The target is LYR motif-containing protein 9, from Boreoeutheria, in the following sequence, which may be one domain of it: MAPLPGAELVRRPLQLYRYLLRCCRQLPTKGVQEHYRHAVRQSFRVHSDEDNPERIQQIIKRAIEDADWIMNKYKKQN

The starting design is a 91-residue minibinder: SLEEAAEKEYLKVKNIFDANKNISSEEVEESAKRLADFVLENAKSKDEKKELALLFMFLMFDKVKEYEANGEDALADKLFEGAEIMKKMVQ

The predicted pose of the binder on its target:
């Protein structure tokens, strides 16, 4: 299950970054949002040189799965 | 410092988008080129080029998020397009 609508449209690294920032905005506090915004930036910095299309798609899939897990975690706290 | 100069250059682009809710594709590309040219003219290494491009991308995406939060989805999409163009130009 995708954390927000539009996950199926994410094909490119910058699209992923934009999508993940949207996910961060749904988190319950500014502190949590900032924590995960920083994590998203660091992940993008680490993977920014990746050119292999298969690895790019694997990175995208895993990042969306991780975002779904994080967002479900905070939904249970509400 | 180079980071401070880059942030000032980015502010020029931010102000253009803030001032023009109907910014054209040509103006978006021109703004992207402004940032790409700054990267290529000021970066002294491959690593510095990467870091300057990342700095601009992060600044642009903070603004994309702000536009989305304010319901300015068309501007957010255009600024996102600018980021894609800039990244392509510096590669």
């Amino acid at each position: 299950m995708a954390p927000l609508p539009g996950a199926e449209l994410v094909r490119r690294p910058l699209q992923l970054y934009r999508y993940l920032l949207r996910c961060c905005r749904q988190l319950p506090t500014k502190g949590v949002q900032e924590h995960y915004r920083h994590a998203v930036r660091q992940s993008f910095r680490v993977h920014s040189d990746e050119d292999n299309p298969e690895r790019i798609q694997q990175i995208i899939k895993r990042a969306i799965e991780d975002a779904d897990w994080i967002m479900n975690k905070y939904k249970k706290q509400n | 410092s180079l980071e401070e100069a880059a942030e000032k250059e980015y502010l020029k682009v931010k102000n253009i988008f803030d001032a023009n809710k109907n910014i054209s594709s040509e103006e978006v590309e021109e703004s992207a080129k402004r940032l790409a040219d700054f990267v290529l003219e000021n970066a002294k290494s491959k690593d510095e080029k990467k870091e300057l491009a990342l700095l601009f991308m992060f600044l642009m995406f903070d603004k994309v998020k702000e536009y989305e939060a304010n319901g300015e989805d068309a501007l957010a999409d255009k600024l996102f397009e600018g980021a894609e163009i800039m990244k392509k130009m510096v590669q």

The site is largely helical and rich in arginine. The target's Leu14, Tyr17, Leu21 and Phe44 offer nonpolar surface among Arg18, Arg22, Arg25, Arg37, Arg41 and Arg45, while Arg12 and Asp49 lie in loops. The binder meets it with helix 3, whose contacts initially run from Lys50 to Glu68, and helix 4, from Asp77 to Lys87. All structures and binding changes described here are computed, not measured. Each mutant is built on the working design, the best so far, and compared with it.

The A69E mutant is expected to bind more strongly than the starting design. Like the alanine, the new glutamate in helix 3 only grazes the target's Arg25. No salt bridge appears, so the gain may reflect general attraction to a positive surface. The mutation is kept.

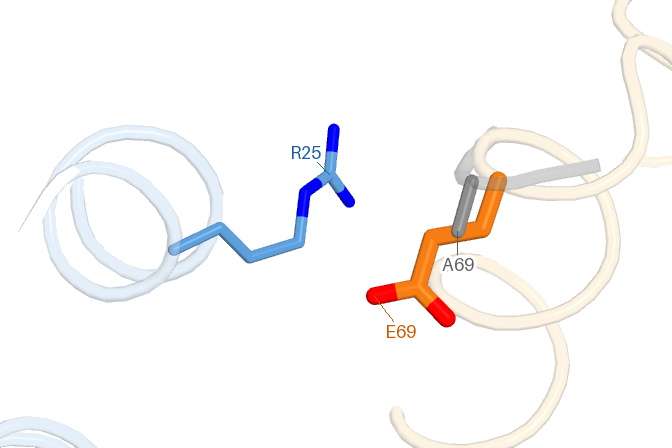
A69E beside the target's Arg25, with the old side chain gray, the new one orange and target residues blue. Dashes in these pictures mark polar contacts in a single prediction; the text follows the consensus of the predictions, so the two can differ.

Once K65D is made, the predicted interaction is strengthened. The binder's Lys65 lay against the target's Arg25 and near Arg37, like charge beside like. Aspartate forms a salt bridge with Arg25 and packs against Leu21, so the charge reversal plausibly turns repulsion into attraction. It joins the working design.

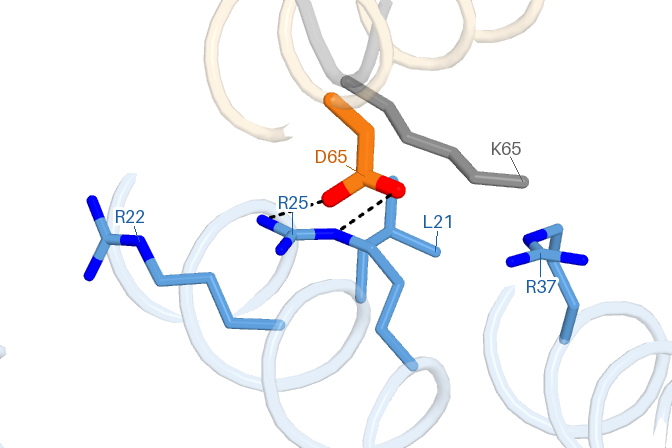
K65D with the target's Leu21, Arg22, Arg25 and Arg37.

Taken alone, F58D is predicted to bind far less tightly than the working design. The helix 3 phenylalanine packed against the target's Tyr17 and Arg41; aspartate hydrogen-bonds to the former and pairs with the latter. These polar contacts apparently fail to compensate in this setting, where the binder's Asp65 also loses its packing and Glu68 its bridge to the target's Arg22.

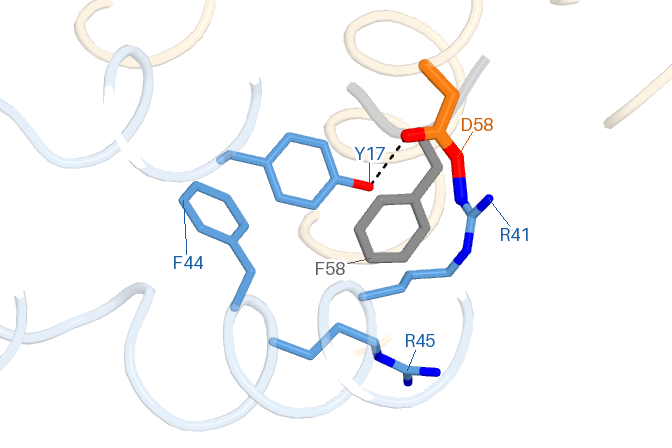
F58D with the target's Tyr17, Arg41, Phe44 and Arg45.

A76K/F80W seems to strongly disfavor complex formation, and no reliable pose emerges. In helix 4, Ala76 sat at the fringe of the target's Arg18, while Phe80 covered Leu14, Gln15 and Arg18. Added positive charge or a larger ring could each be responsible.

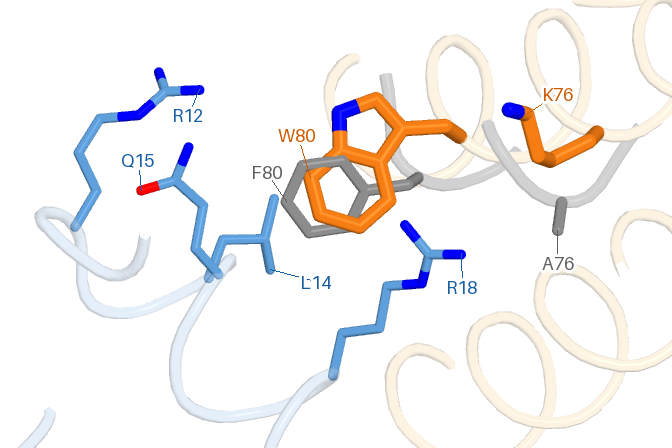
A76K/F80W with the target's Arg12, Leu14, Gln15 and Arg18.

The D65E/F80T mutant is expected to bind on par with the working design, and is not adopted. Glu65 keeps the aspartate's contacts and also reaches the target's Arg37. Thr80 gives up the ring's packing against Leu14 and Gln15 but hydrogen-bonds to Arg18. The two mutations may be individually neutral or may offset each other.

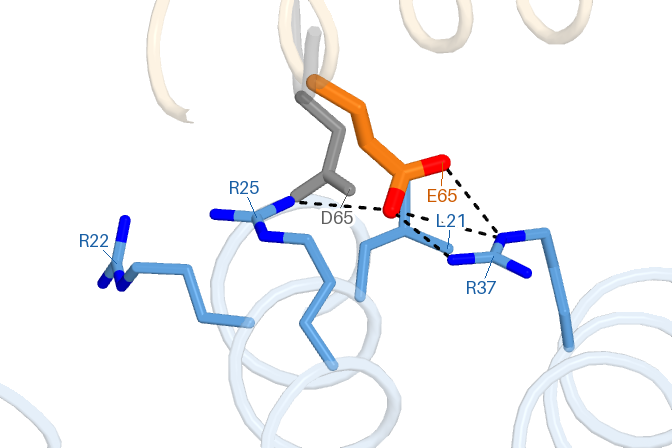
D65E with the target's Leu21, Arg22, Arg25 and Arg37.

With L54D/A76L, the modelled interaction is severely undermined. The binder's Leu54 rested on the target's Phe44 and Arg45, whereas aspartate ends up near the like-charged Asp49. Leu76 does pack against Arg18, but the pose shifts and the binder's Phe58 leaves Tyr17 and Arg41. Losing the nonpolar side chain at 54 is a plausible cause, though it is not isolated.

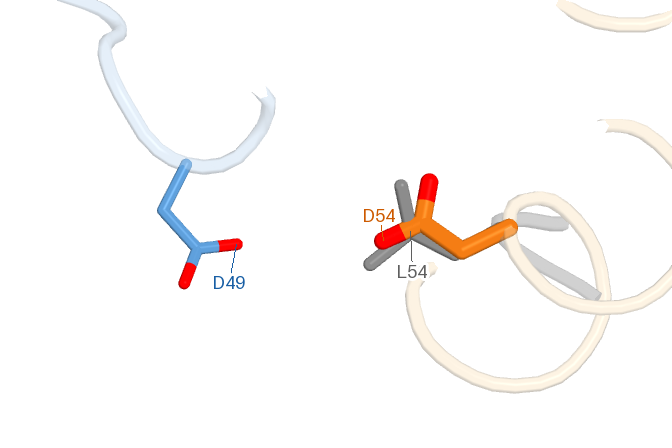
L54D near the target's Asp49, with the old binder laid onto the new pose.

K50M/E68A is predicted to bind much less tightly, and the complex cannot be modelled with confidence. It removes charges from both ends of the helix 3 contact: Lys50 paired with the target's Asp49, and Glu68 with Arg18, Arg22 and Arg25. Neither replacement can form a salt bridge, and either loss could matter.

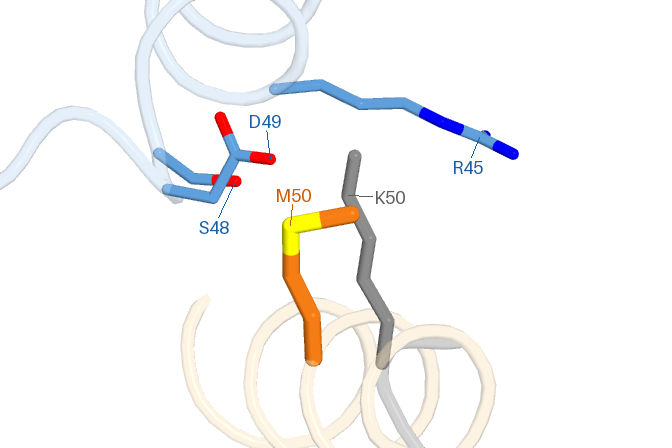
K50M with the target's Arg45, Ser48 and Asp49.

Relative to the working design, E68F/E69N seems to disfavor the complex sharply, again leaving no dependable pose. Phenylalanine cannot reproduce Glu68's salt bridges, and asparagine neutralizes the neighboring position, which packed against the target's Arg25. This arginine cluster probably needs an acidic partner.

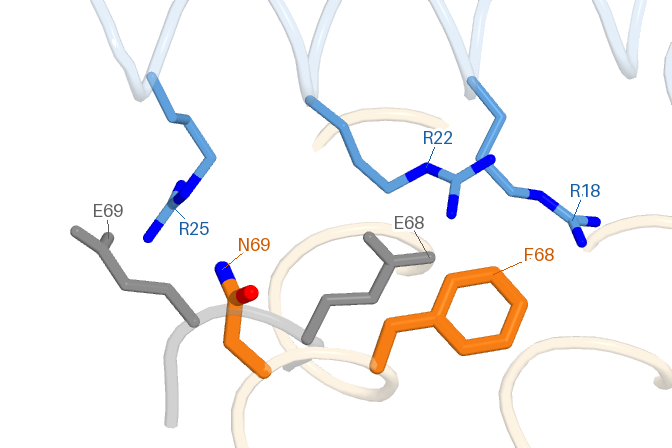
E68F/E69N with the target's Arg18, Arg22 and Arg25.

The F58D/F61L mutant is predicted to show stronger binding. Asp58 hydrogen-bonds to the target's Tyr17, retains packing against Arg41 and now bridges to Arg45. Leu61, also in helix 3, covers Leu14, Tyr17 and Arg18 as phenylalanine did, and the binder's Lys87 gains contact with Pro13 and Phe44. Since F58D alone fared badly, the smaller leucine may let the aspartate settle differently, but F61L is never tested alone. Both mutations are carried forward.

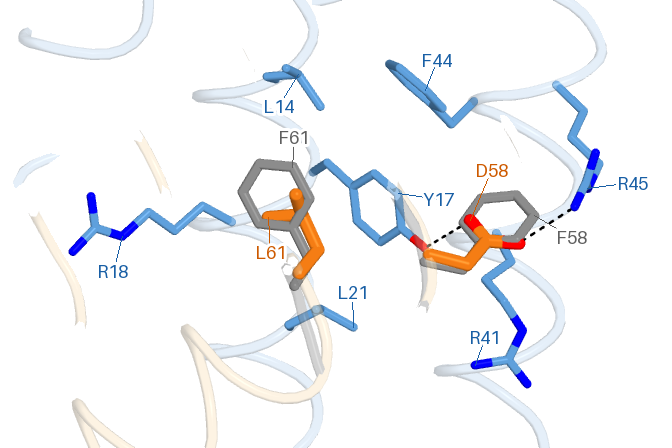
F58D/F61L with the target's Leu14, Tyr17, Arg18, Leu21, Arg41, Phe44 and Arg45.

Once E51S/L54S is made, the predicted interaction is greatly weakened and no credible pose remains. The binder's Glu51 by now only brushed the target's Arg45, whereas Leu54 packed against both it and Phe44. Serine offers little nonpolar surface, which again points to position 54, although the lost charge may contribute.

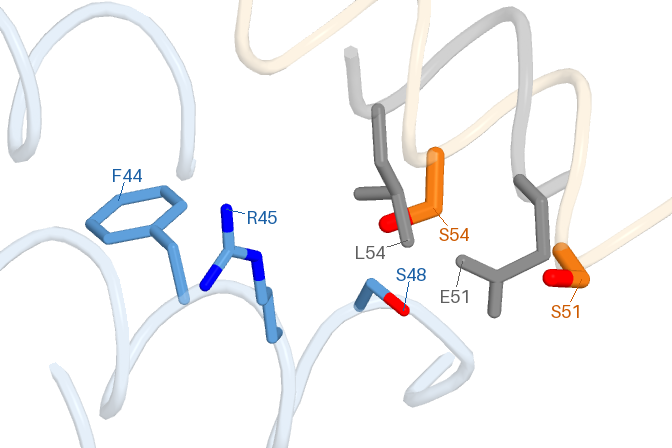
E51S/L54S with the target's Phe44, Arg45 and Ser48.

On its own, A76E is expected to bind far less tightly. The helix 4 alanine scarcely reached the target's Arg18; glutamate pairs with Arg25, but in a shifted pose where the binder's Lys50 loses Asp49 and Leu54 loses Phe44 and Arg45. A new salt bridge can apparently cost more than it returns if the binder must move to make it.

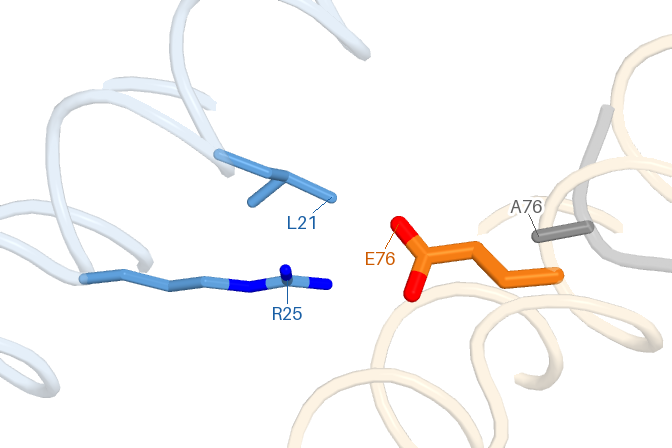
A76E with the target's Leu21 and Arg25, the old binder laid onto the new pose.

L61M/F80W seems to disfavor complex formation. Met61 touches the same residues as leucine, and Trp80 even adds packing against the target's Arg12 and a hydrogen bond to the Leu14 backbone. However, the binder's Lys50, Met57 and Lys87 lose packing against Asp49, Phe44 and Pro13, respectively, suggesting that the added bulk is accommodated at their expense.

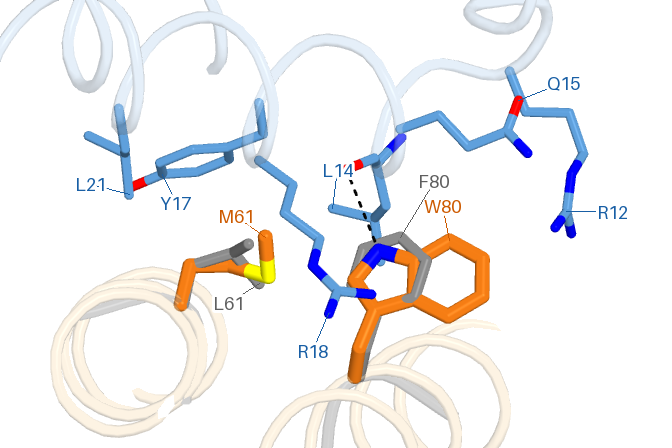
L61M/F80W with the target's Arg12, Leu14, Gln15, Tyr17, Arg18 and Leu21.

The D77E mutant is predicted to bind about as well as the working design. Either acid at this helix 4 position forms a salt bridge with the target's Arg18, whose flexible side chain probably absorbs the difference in length. Asp77 stays.

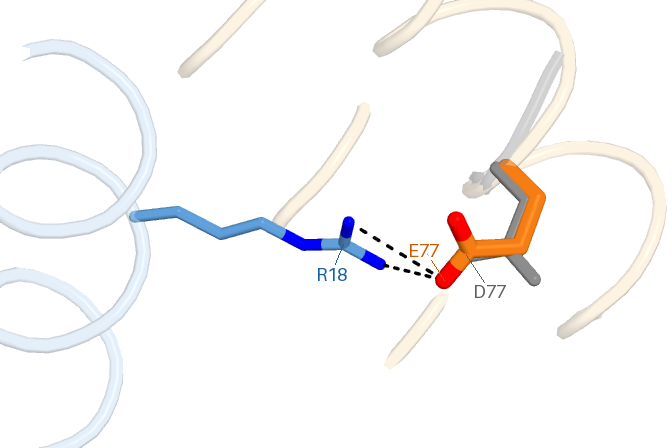
D77E with the target's Arg18.

Once A83R is made, the modelled interaction is badly undermined, with no trustworthy pose. The alanine in helix 4 lay just within reach of the target's Leu14. A long, positive side chain is probably ill suited to this nonpolar spot on an already basic surface.

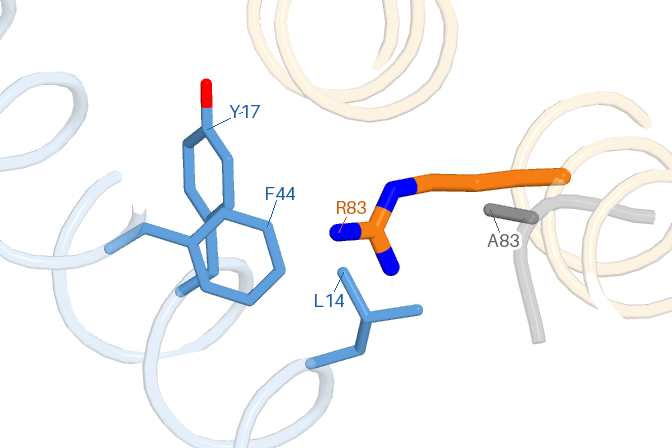
A83R with the target's Leu14, Tyr17 and Phe44, the mutant laid onto the earlier design's pose.

The reversion E69A is expected to bind about as tightly as the working design. Both side chains pack against the target's Arg25. The glutamate's earlier advantage is no longer evident, perhaps because the binder's Asp65 now supplies a nearby charge. Glu69 is nonetheless retained.

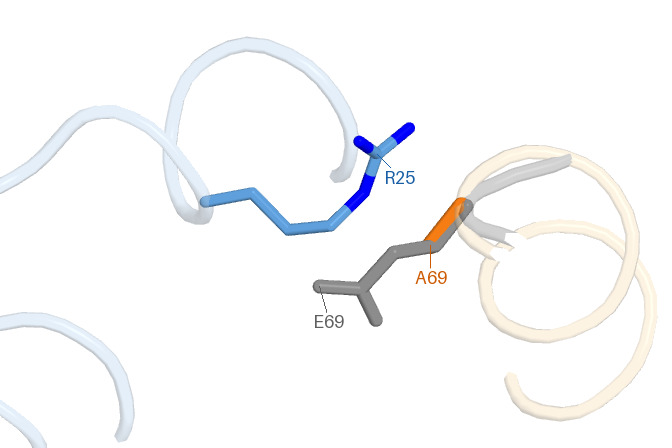
E69A with the target's Arg25.

D65E by itself seems to strongly disfavor the complex. Both acids pack against the target's Leu21 and Arg25 and bridge to Arg25 and Arg37. Elsewhere, the binder's Asp62 loses its bridge to Arg37, and Asp58 and Lys87 lose packing against Arg41 and Phe44. These changes only partly explain so large a drop. The mutation was tolerated alongside F80T, before F58D/F61L, so its cost appears to depend on context.

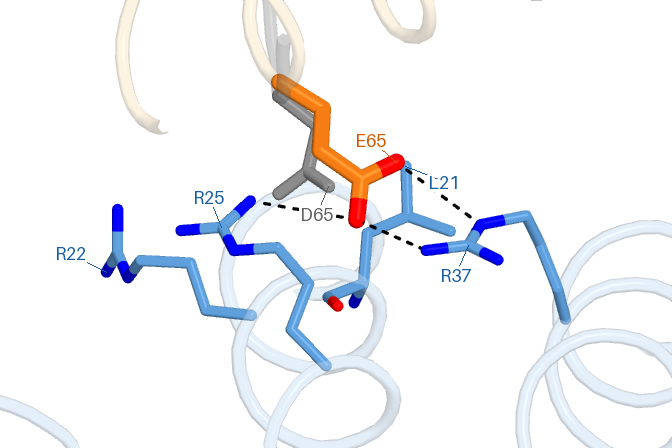
D65E with the target's Leu21, Arg22, Arg25 and Arg37.

The F80W mutant is predicted to show much weaker binding. Tryptophan keeps the target's Gln15 and Arg18 but loses Leu14, as do the binder's Met57 and Lys87. The larger ring seems to disturb packing around that leucine, and every mutant containing it fares worse, though less drastically with Met61.

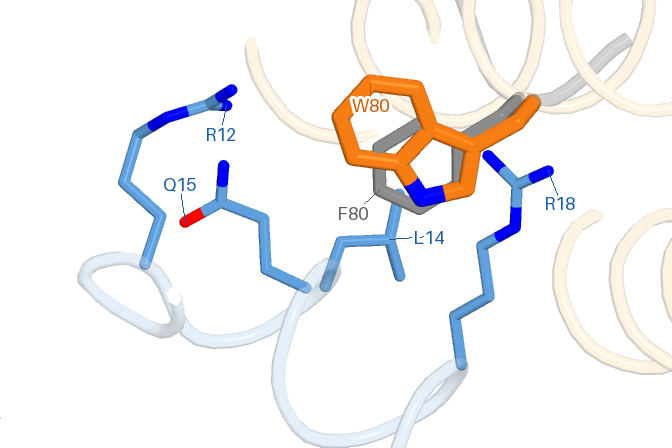
F80W with the target's Arg12, Leu14, Gln15 and Arg18.

The best design overall carries F58D/F61L/K65D/A69E. It has a confidently modelled interface and is predicted to bind far better than the start: SLEEAAEKEYLKVKNIFDANKNISSEEVEESAKRLADFVLENAKSKDEKKELALLFMDLMLDKVDEYEENGEDALADKLFEGAEIMKKMVQ

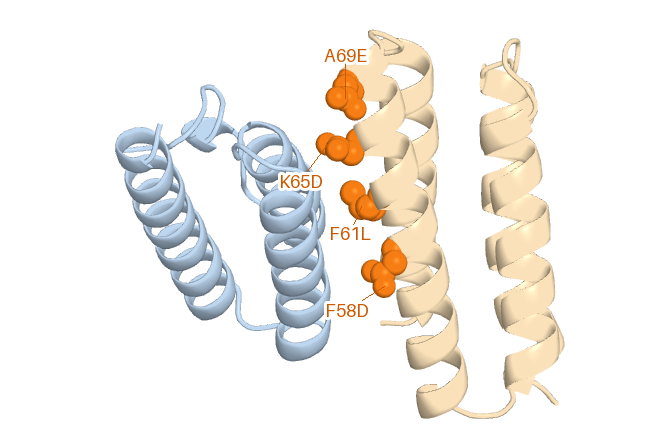
The final complex, with the target pale blue, the binder pale orange and side chains that differ from the start as orange spheres.

For this target, the predictions favor a binder with nonpolar packing flanked by well-placed acids. The binder's Leu54, Met57, Leu61 and Phe80 cover the target's Leu14, Tyr17 and Phe44, assisted by Lys87. Among the binder's acids, Asp58 meets Tyr17 and Arg45, Asp62 meets Arg37 and Arg41, Asp65 meets Arg25 and Arg37, and Glu68 meets Arg18, Arg22 and Arg25. Asp77 and Glu84 pair with Arg18 and Arg12, and Lys50 complements the target's Asp49. Met57, Asp62, Glu84 and Lys87 are supported by modelled contacts only, never having been mutated.

In the binder, aspartate is favored at 65, and at 58 only in company with Leu61. Position 77 accepts either acid, and 69 glutamate or alanine. The predictions argue against lysine at 65, tryptophan at 80 and enlarging Ala76 or Ala83, and, from double mutants only, against polar residues at 54 or removing the charge at 68. Even on so basic a surface, an added acid appears useful only when the surrounding packing stays in place.